A computed binder against the SoxS transcription regulator, substitution by substitution

The target is SoxS, a regulatory protein from Enterobacterales that switches on genes of the bacterial response to oxidative stress. The binder is a small helical protein of 71 residues. Structures and outcomes alike come from a structure prediction model's view of the interface; nothing here was measured in a lab.

Target sequence: MSMPKDFMESLLEWVDGNMQRPLRIDEVARQSGYSKWYLQRMFSDWAGKSLGAYIRERKLQLAAEDLKNTEDKILDISIRYGFDSQQSFTRTFGKRFNTSPGAYRRDHDTTLN

Starting binder sequence: SREERLQRIIERKFRKGAAEVLELESEDEVDAVVFRLVREAERENPGISDPSLDFLAERLESLFRKLFASR

Predicted starting complex, target first:
């Protein structure tokens, strides 16, 4: 049993449009009218990855772009994307990119070149 | 019976996930553990219904949140 393709595309569009604030799966599920568990199964089947992993990866990609393209404080970037703390952001970012947010900025900052 | 099968699955997955839940840093991480175990159960039990999977998930969520809180 699968959901209509238009529904999943609309869900992704909504998630992407709400990425720059804390976004929880419970909130996404409420918008859909399905249980959070059913929603996560549908998404996983459709996308080939979990909804939580998709959201985390997108947030980290957007944070990396903000590091390269703005002078925003690292703390402000962490809050923008809903991390519990700058420490949590730095750890998670480091696991994904193998460097701290500060070092990433220094190495990739397009405003310095 | 289906109910008996679900109870066995719940018990097995609870035992499998309990040690991991006790080591979590945040209660927010419980959902990921539940989801992974429910997907595993789905693969192990072809044909299990979506309502049964939701029931399994809700039961595991309840049990794991109580376990986390008991730390």
């Amino acid at each position: 049993m699968s959901m209509p393709k238009d529904f999943m595309e609309s869900l992704l569009e909504w998630v992407d449009g709400n990425m720059q604030r804390p976004l929880r799966i419970d909130e996404v599920a409420r918008q859909s009218g399905y249980s959070k568990w059913y929603l996560q199964r549908m998404f996983s089947d459709w996308a080939g990855k979990s909804l939580g992993a998709y959201i985390r990866e997108r947030k980290l990609q957007l944070a990396a772009e903000d590091l390269k393209n703005t002078e925003d404080k690292i703390l402000d970037i962490s809050i923008r994307y809903g991390f519990d703390s700058q420490q949590s952001f730095t750890r998670t970012f480091g696991k994904r990119f193998n460097t701290s947010p500060g070092a990433y900025r220094r190495d990739h900052d397009t405003t310095l070149n | 019976s289906r109910e008996e099968r679900l109870q066995r699955i719940i018990e097995r997955k609870f035992r499998k996930g309990a040690a991991e839940v006790l080591e979590l840093e945040s209660e927010d991480e419980v959902d990921a553990v539940v989801f992974r175990l429910v997907r595993e159960a789905e693969r192990e039990n072809p044909g299990i219904s979506d309502p049964s999977l939701d029931f399994l998930a809700e039961r595991l969520e309840s049990l794991f949140r109580k376990l986390f809180a008991s730390r």

The site on the target is built from helices and the loops between them. It mixes charges, with Lys36 and Arg41 positive and Asp45 and Asp84 negative, around the aromatic residues Trp37 and Tyr38. The starting binder meets it with its second and third helices. From helix 2, Asp31 forms a salt bridge with the target's Lys36 and rests on Trp37, Val34 also lies on Trp37, Phe35 covers Gln40 and Arg41, and Arg39 pairs with Asp45. From helix 3, Asp50 and Asp54 both form salt bridges with Arg41, while Glu61 pairs with Lys36. Each trial below changes the template, meaning the best design so far.

The first trial makes the substitution Arg39 to Met in helix 2. Predicted binding affinity following Arg39 to Met turns out lower, so the template stays as it was. Arg39 had a salt bridge with the target's Asp45; Met39 lies against Trp37 instead. The binder's Asp31 also loses its salt bridge with Lys36. The likely reason is charge: methionine is neutral and cannot pair with an aspartate.

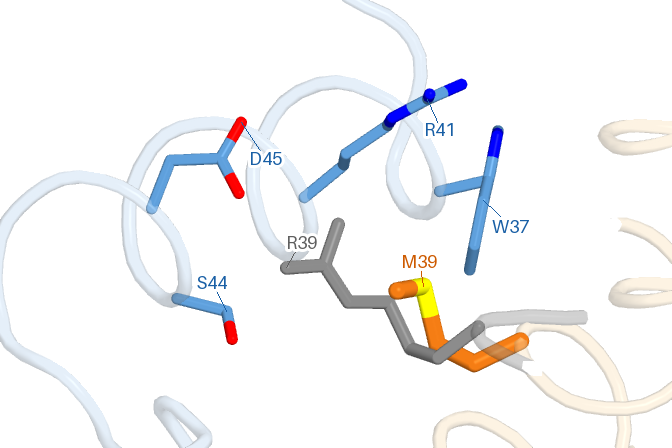
Close-up of Arg39 to Met, with the old side chain gray, the new one orange and the target's Trp37, Arg41, Ser44 and Asp45 blue. Dashes in these pictures mark polar contacts in a single prediction; the text goes by what most predictions agree on, which may be fewer bonds.

The second trial is Phe35 to Asn, also in helix 2. Against the target, the Asn35 variant is predicted to perform on par with the template, which is kept. Phe35 lay across Gln40 and Arg41; Asn35 touches Trp37 and Gln40 and hydrogen-bonds to Gln40. Nearby, the binder's Arg39 gains a hydrogen bond to the backbone of Arg41. These polar contacts may make up for the lost aromatic surface.

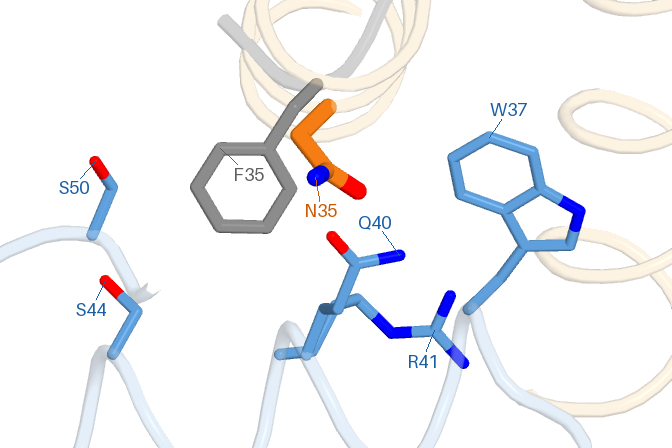
Close-up of Phe35 to Asn, with the target's Trp37, Gln40, Arg41, Ser44 and Ser50.

The third trial is Asp31 to Asn in helix 2. It yields a binder that, compared to the template, is predicted to grip the target less firmly, and it is set aside. Asp31 held Lys36 through a salt bridge and rested on Trp37, whereas Asn31 sits against Ile25. Asparagine is nearly the same size but carries no charge, so the lost attraction to Lys36 probably matters. Contacts from the binder's Asp50 to Tyr38 and from Leu53 to Arg41 disappear as well.

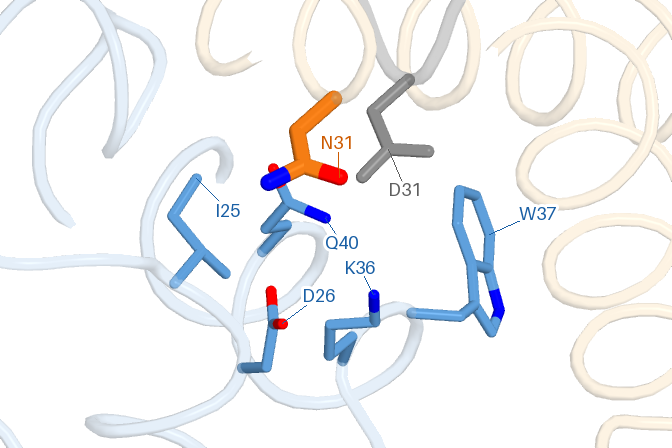
Close-up of Asp31 to Asn, with the target's Ile25, Asp26, Lys36, Trp37 and Gln40.

The fourth trial combines three substitutions: Phe35 to Tyr and Val38 to Ile in helix 2, and Asp50 to His in helix 3. The triple variant looks, by prediction, like a worse binder than the template, which stands. Phe35 covered Gln40 and Arg41, Val38 made only slight contact with Arg41, and Asp50 had a salt bridge with Arg41 and lay on Tyr38. The model is unsure where any of the three new side chains goes. Losing the negative charge of Asp50 beside Arg41 may contribute, but the trial cannot separate the three changes.

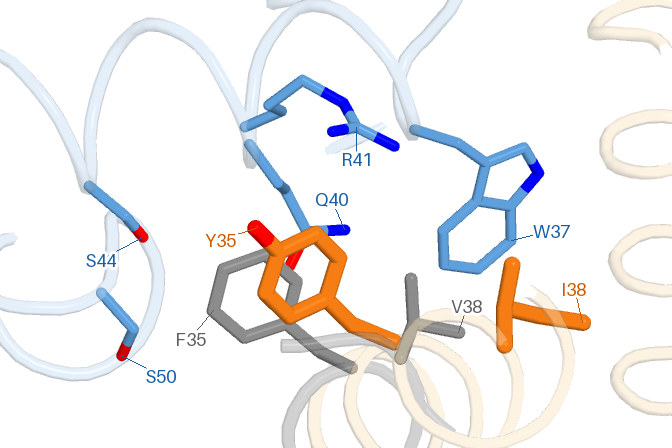
Close-up of Phe35 to Tyr and Val38 to Ile, with the target's Trp37, Gln40, Arg41, Ser44 and Ser50.

The fifth trial is Glu42 to Leu, near the end of helix 2. Predicted affinity following Glu42 to Leu turns out lower, and the template is unchanged. Glu42 only grazed the target's Arg41, and the model does not place Leu42 reliably. One plausible reason is that leucine removes a negative charge from the neighborhood of a positive residue.

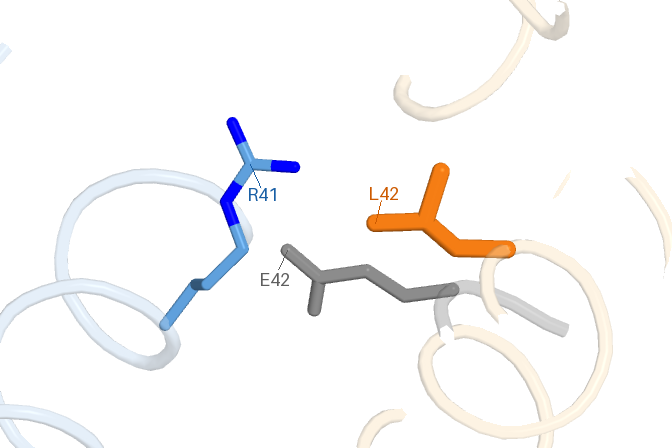
Close-up of Glu42 to Leu, with the target's Arg41.

The sixth trial returns to helix 2 with Asp31 to Met. Against the target, the Met31 variant is predicted to perform worse than the template and is not kept. The salt bridge with Lys36 and the contact with Trp37 give way to a faint touch on Gln40. Elsewhere, the binder's Glu29 gains a salt bridge with Arg56, yet the prediction still falls. As with asparagine, the missing charge opposite Lys36 is the likely cause.

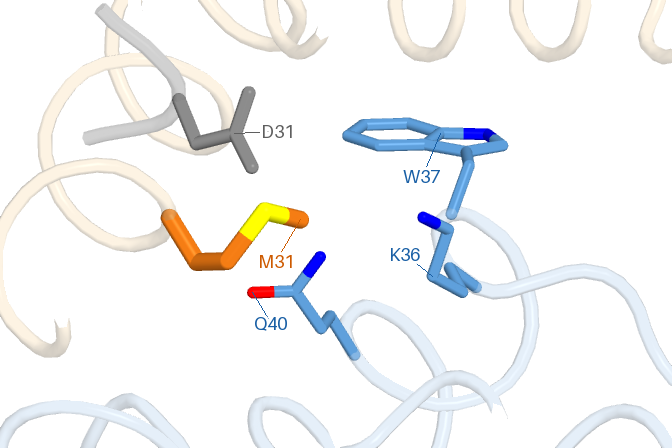
Close-up of Asp31 to Met, with the target's Lys36, Trp37 and Gln40.

The seventh trial is Glu61 to Phe in helix 3. It yields a binder predicted to grip the target less firmly than the template, which remains in place. Glu61 formed a salt bridge with Lys36 and lay against Trp37. Phe61 could in principle meet Trp37 as one aromatic to another, but its position is uncertain in the model. It certainly cannot offer Lys36 a negative charge, which may explain the result.

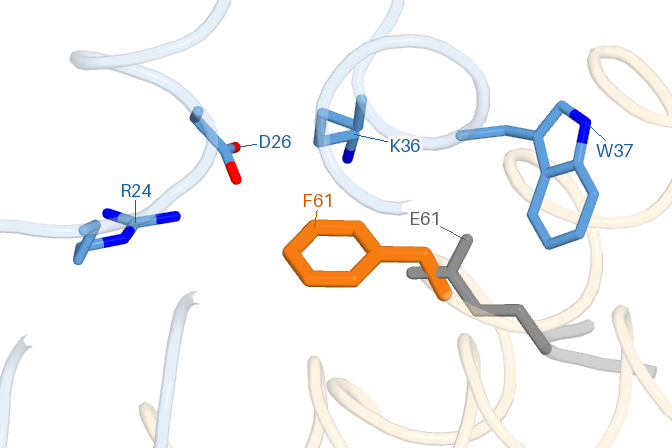
Close-up of Glu61 to Phe, with the target's Arg24, Asp26, Lys36 and Trp37.

The eighth trial is Arg39 to Glu in helix 2. The Glu39 variant looks like a worse binder than the template in the prediction, and it is dropped. Arg39 paired with Asp45, and the new side chain has no dependable placement. Glutamate reverses the charge, so repulsion from Asp45 is a reasonable inference, in line with the loss seen for neutral methionine.

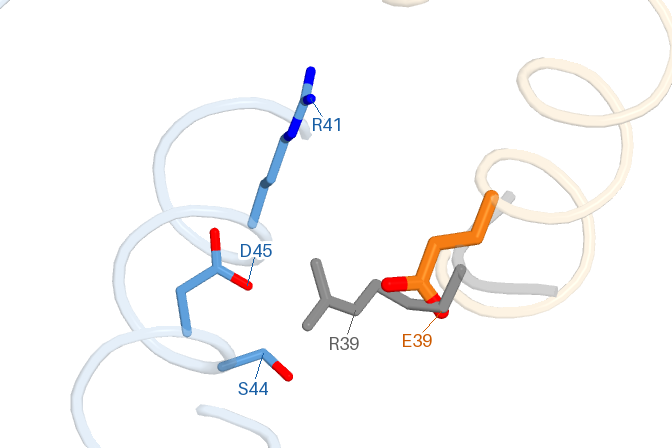
Close-up of Arg39 to Glu, with the target's Arg41, Ser44 and Asp45.

The ninth trial is Ser26 to Glu, in the loop just before helix 2. Predicted affinity following Ser26 to Glu turns out higher, and Glu26 is carried forward in a new template. Ser26 had no lasting contact with the target. Glu26 reaches Arg56, Phe83 and Asp84, and hydrogen-bonds to Ser88 and to the backbone of Asp84. The longer, polar side chain probably pays its way through these bonds, even though its charge sits close to the like charge of Asp84.

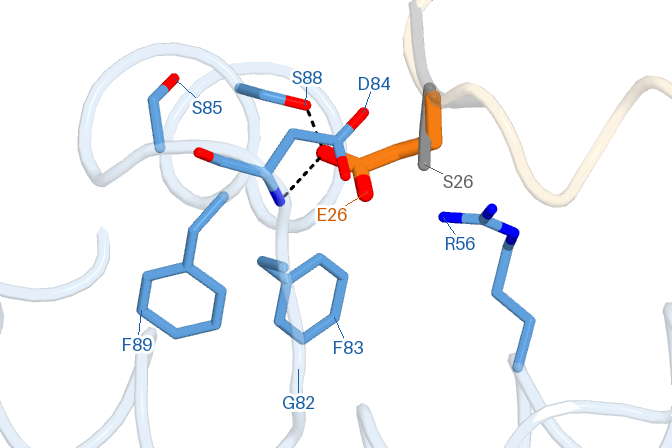
Close-up of Ser26 to Glu, the old binder laid onto the new pose, with the target's Arg56, Gly82, Phe83, Asp84, Ser85, Ser88 and Phe89.

The tenth trial is Phe35 to Tyr in helix 2, this time alone. Against the target, the Tyr35 variant is predicted to perform worse than the template, which is retained. Tyr35 keeps the contacts of Phe35 with Trp37, Gln40, Arg41 and Ser44 and adds a hydrogen bond to Ser44. However, the binder's Asp31 loses its salt bridge with Lys36. That loss may outweigh the bond gained by the added hydroxyl.

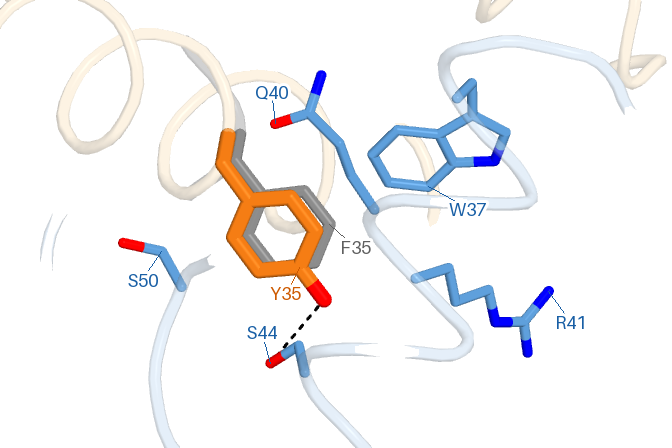
Close-up of Phe35 to Tyr, with the target's Trp37, Gln40, Arg41, Ser44 and Ser50.

The eleventh trial is Asp31 to Phe in helix 2. It yields a binder that, compared to the template, is predicted to hold the target less firmly, so Asp31 stays. Phe31 lies on Ile25, Lys36 and Gln40, a broader contact than Asp31 made with Ile25. What it lacks is the salt bridge with Lys36. As with asparagine and methionine, the lost negative charge is the simplest explanation.

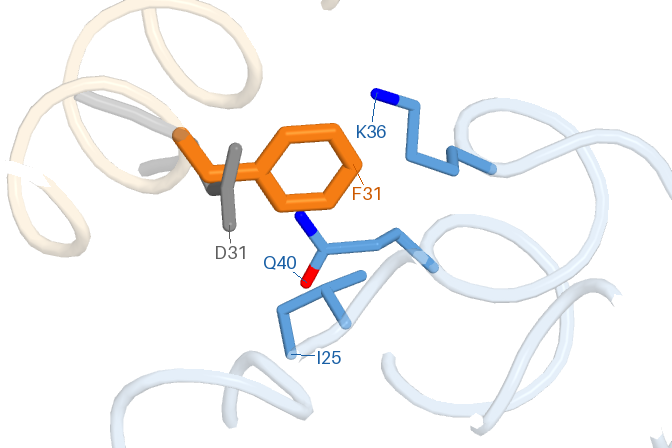
Close-up of Asp31 to Phe, with the target's Ile25, Lys36 and Gln40.

The twelfth trial is Ala32 to Asp in helix 2. The Asp32 variant looks like a better binder than the template by prediction, and it becomes the new template alongside Glu26. Ala32 made no steady contact, while Asp32 forms a salt bridge with the target's Arg56. Attraction between opposite charges likely accounts for the gain, although the binder's Glu29 gives up its own contact with Arg56.

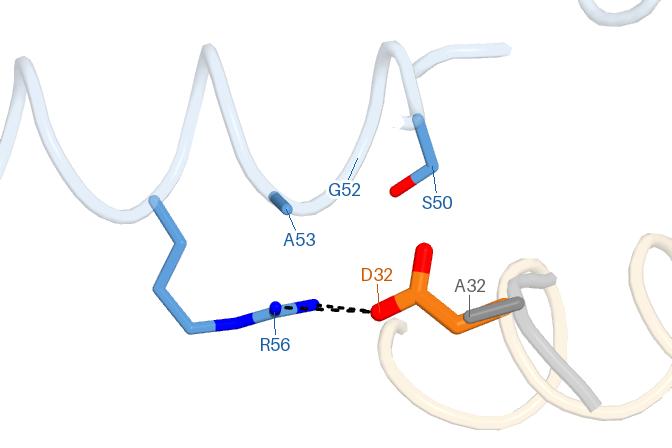
Close-up of Ala32 to Asp, with the target's Ser50, Gly52, Ala53 and Arg56.

The thirteenth trial is Glu26 to Thr in the loop before helix 2. Predicted affinity following Glu26 to Thr turns out much lower, and Glu26 is kept. The contacts with Phe83 and Asp84 vanish, along with both of the side chain's hydrogen bonds, leaving Thr26 only a light touch on Ser88. The neighboring Glu27 also loses a backbone hydrogen bond to Asp84. Threonine is probably too short to replace what glutamate reaches.

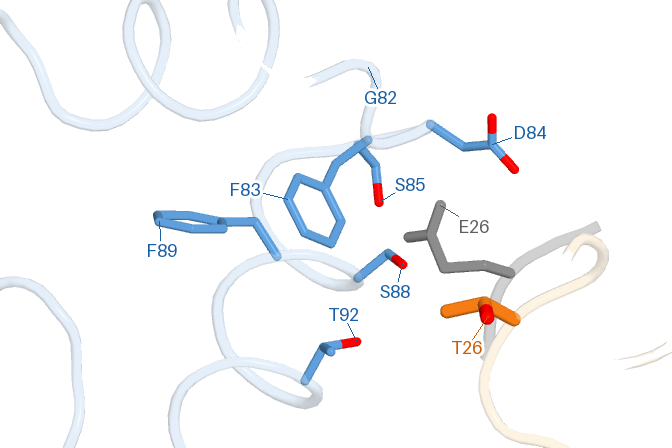
Close-up of Glu26 to Thr, with the target's Gly82, Phe83, Asp84, Ser85, Ser88, Phe89 and Thr92.

The fourteenth trial is Glu26 to Asp at the same loop position. Against the target, the Asp26 variant is predicted to perform worse than the template, which stays. The contacts do not explain this, since Asp26 keeps every one that Glu26 made, including the hydrogen bonds to Ser88 and the Asp84 backbone. Aspartate has the same charge on a shorter side chain, so a poorer fit is possible but not shown.

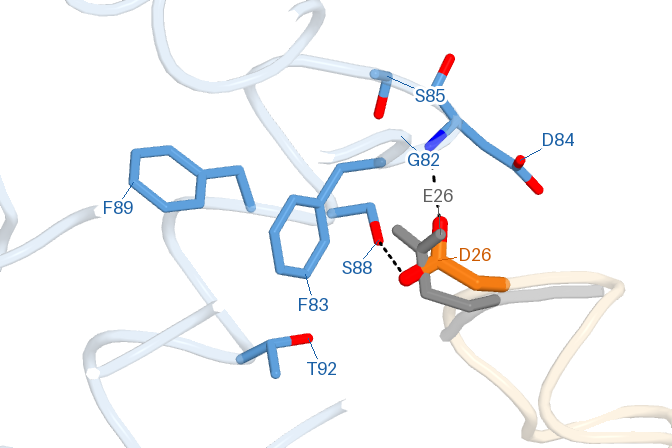
Close-up of Glu26 to Asp, with the target's Gly82, Phe83, Asp84, Ser85, Ser88, Phe89 and Thr92.

The fifteenth trial is Arg65 to Thr in helix 3. It yields a binder predicted to grip the target just as firmly as the template, and the template is left alone. Arg65 sat near Arg24 and Lys36, both of the same charge, and Thr65 makes no steady contact. Removing that like charge might be expected to help, but any such effect appears too small to register.

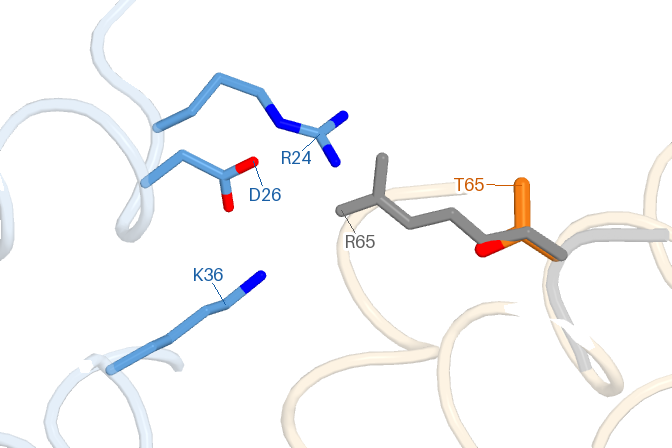
Close-up of Arg65 to Thr, with the target's Arg24, Asp26 and Lys36.

The sixteenth trial is Glu42 to Ala in helix 2. The Ala42 variant looks like a much worse binder than the template in the prediction, and Glu42 remains. In this template Glu42 forms a salt bridge with the target's Arg41, and Ala42 touches nothing steadily. The binder's Arg39 gains a hydrogen bond to Ser44, evidently without compensating. Loss of the charge pair is the likely reason, and it also fits the earlier result with leucine.

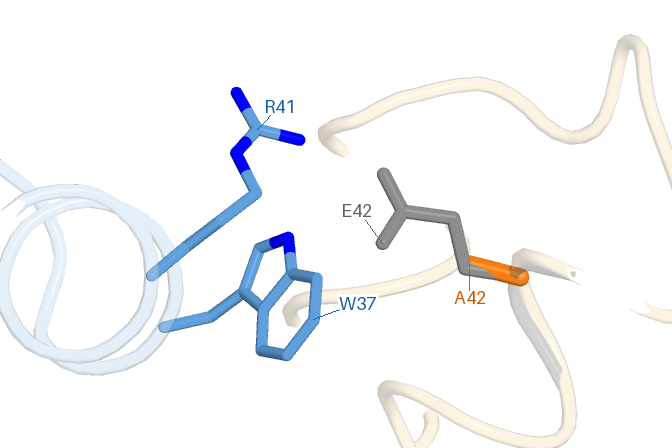
Close-up of Glu42 to Ala, with the target's Trp37 and Arg41.

The seventeenth trial joins three substitutions: Phe35 to Leu in helix 2, and Ala57 to Gly and Glu58 to Asp in helix 3. Predicted affinity following this set turns out higher, and all three are carried forward. Leu35 keeps its hold on Gln40 and Arg41 but leaves Trp37 and Ser44. Gly57 forms a backbone hydrogen bond to Trp37, where Ala57 made only light contact, and Asp58 hydrogen-bonds to Trp37, where Glu58 made no steady contact. The new bonds around Trp37 may help, but which substitution matters most is unresolved.

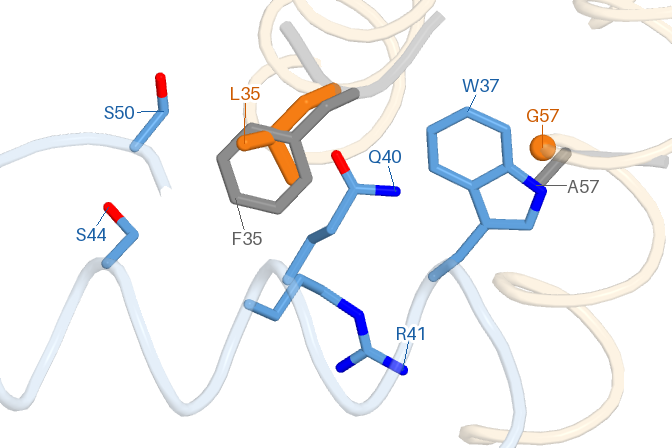
Close-up of Phe35 to Leu and Ala57 to Gly, with the target's Trp37, Gln40, Arg41, Ser44 and Ser50.

The eighteenth trial is Pro51 to Glu, at the start of helix 3. Against the target, the Glu51 variant is predicted to perform on par with the template, which is kept. Neither proline nor glutamate makes a steady contact here, which is probably why little changes.

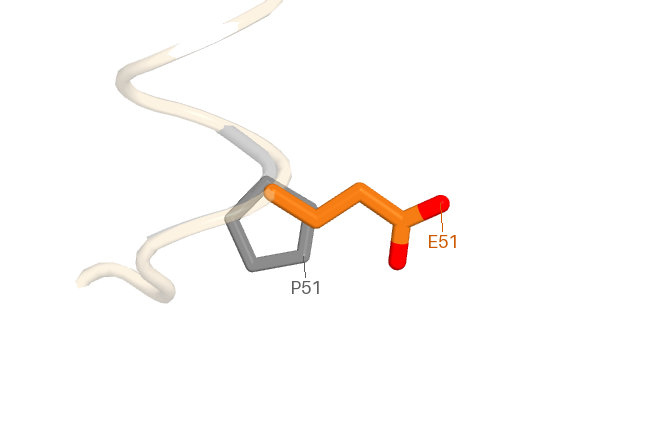
Close-up of Pro51 to Glu, with no target residue close enough to be drawn.

The best design overall is therefore the one from the seventeenth trial, with Glu26, Asp32, Leu35, Gly57 and Asp58. It is predicted to bind far better than the starting design.

Best binder sequence: SREERLQRIIERKFRKGAAEVLELEEEDEVDDVVLRLVREAERENPGISDPSLDFLGDRLESLFRKLFASR

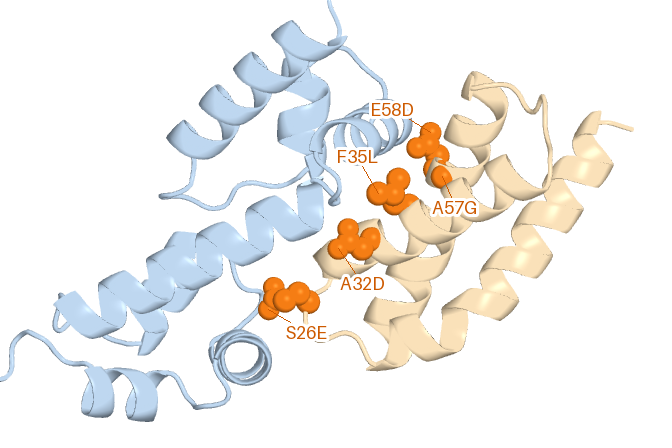
The whole final complex, with the target pale blue, the binder pale orange and the side chains that differ from the start shown as orange spheres.

What the predictions favor at this site is, above all, well-placed charge. Position 31 wants aspartate facing the target's Lys36: asparagine, methionine and phenylalanine all do worse. Position 39 wants arginine near Asp45, and both a neutral and a negative replacement are predicted to weaken binding. Position 42 wants glutamate near Arg41, with alanine especially costly. Glutamate at 61, also facing Lys36, looks worth keeping, though only phenylalanine was tried against it. In the loop, position 26 favors glutamate, long and polar, over serine, threonine or even aspartate, and position 32 favors aspartate, which can pair with Arg56, over alanine.

Other lessons are softer. At position 35, asparagine matches phenylalanine and tyrosine does worse, while leucine appears only within a successful group, so its own value is unknown. The same doubt covers glycine at 57 and aspartate at 58, and histidine at 50 was tried only within a group that did worse. Positions 51 and 65 seem tolerant of the one change tried at each. The main thing to avoid is trading a charged side chain that faces an opposite charge on the target for a greasy or neutral one, even when the newcomer finds other surfaces to touch.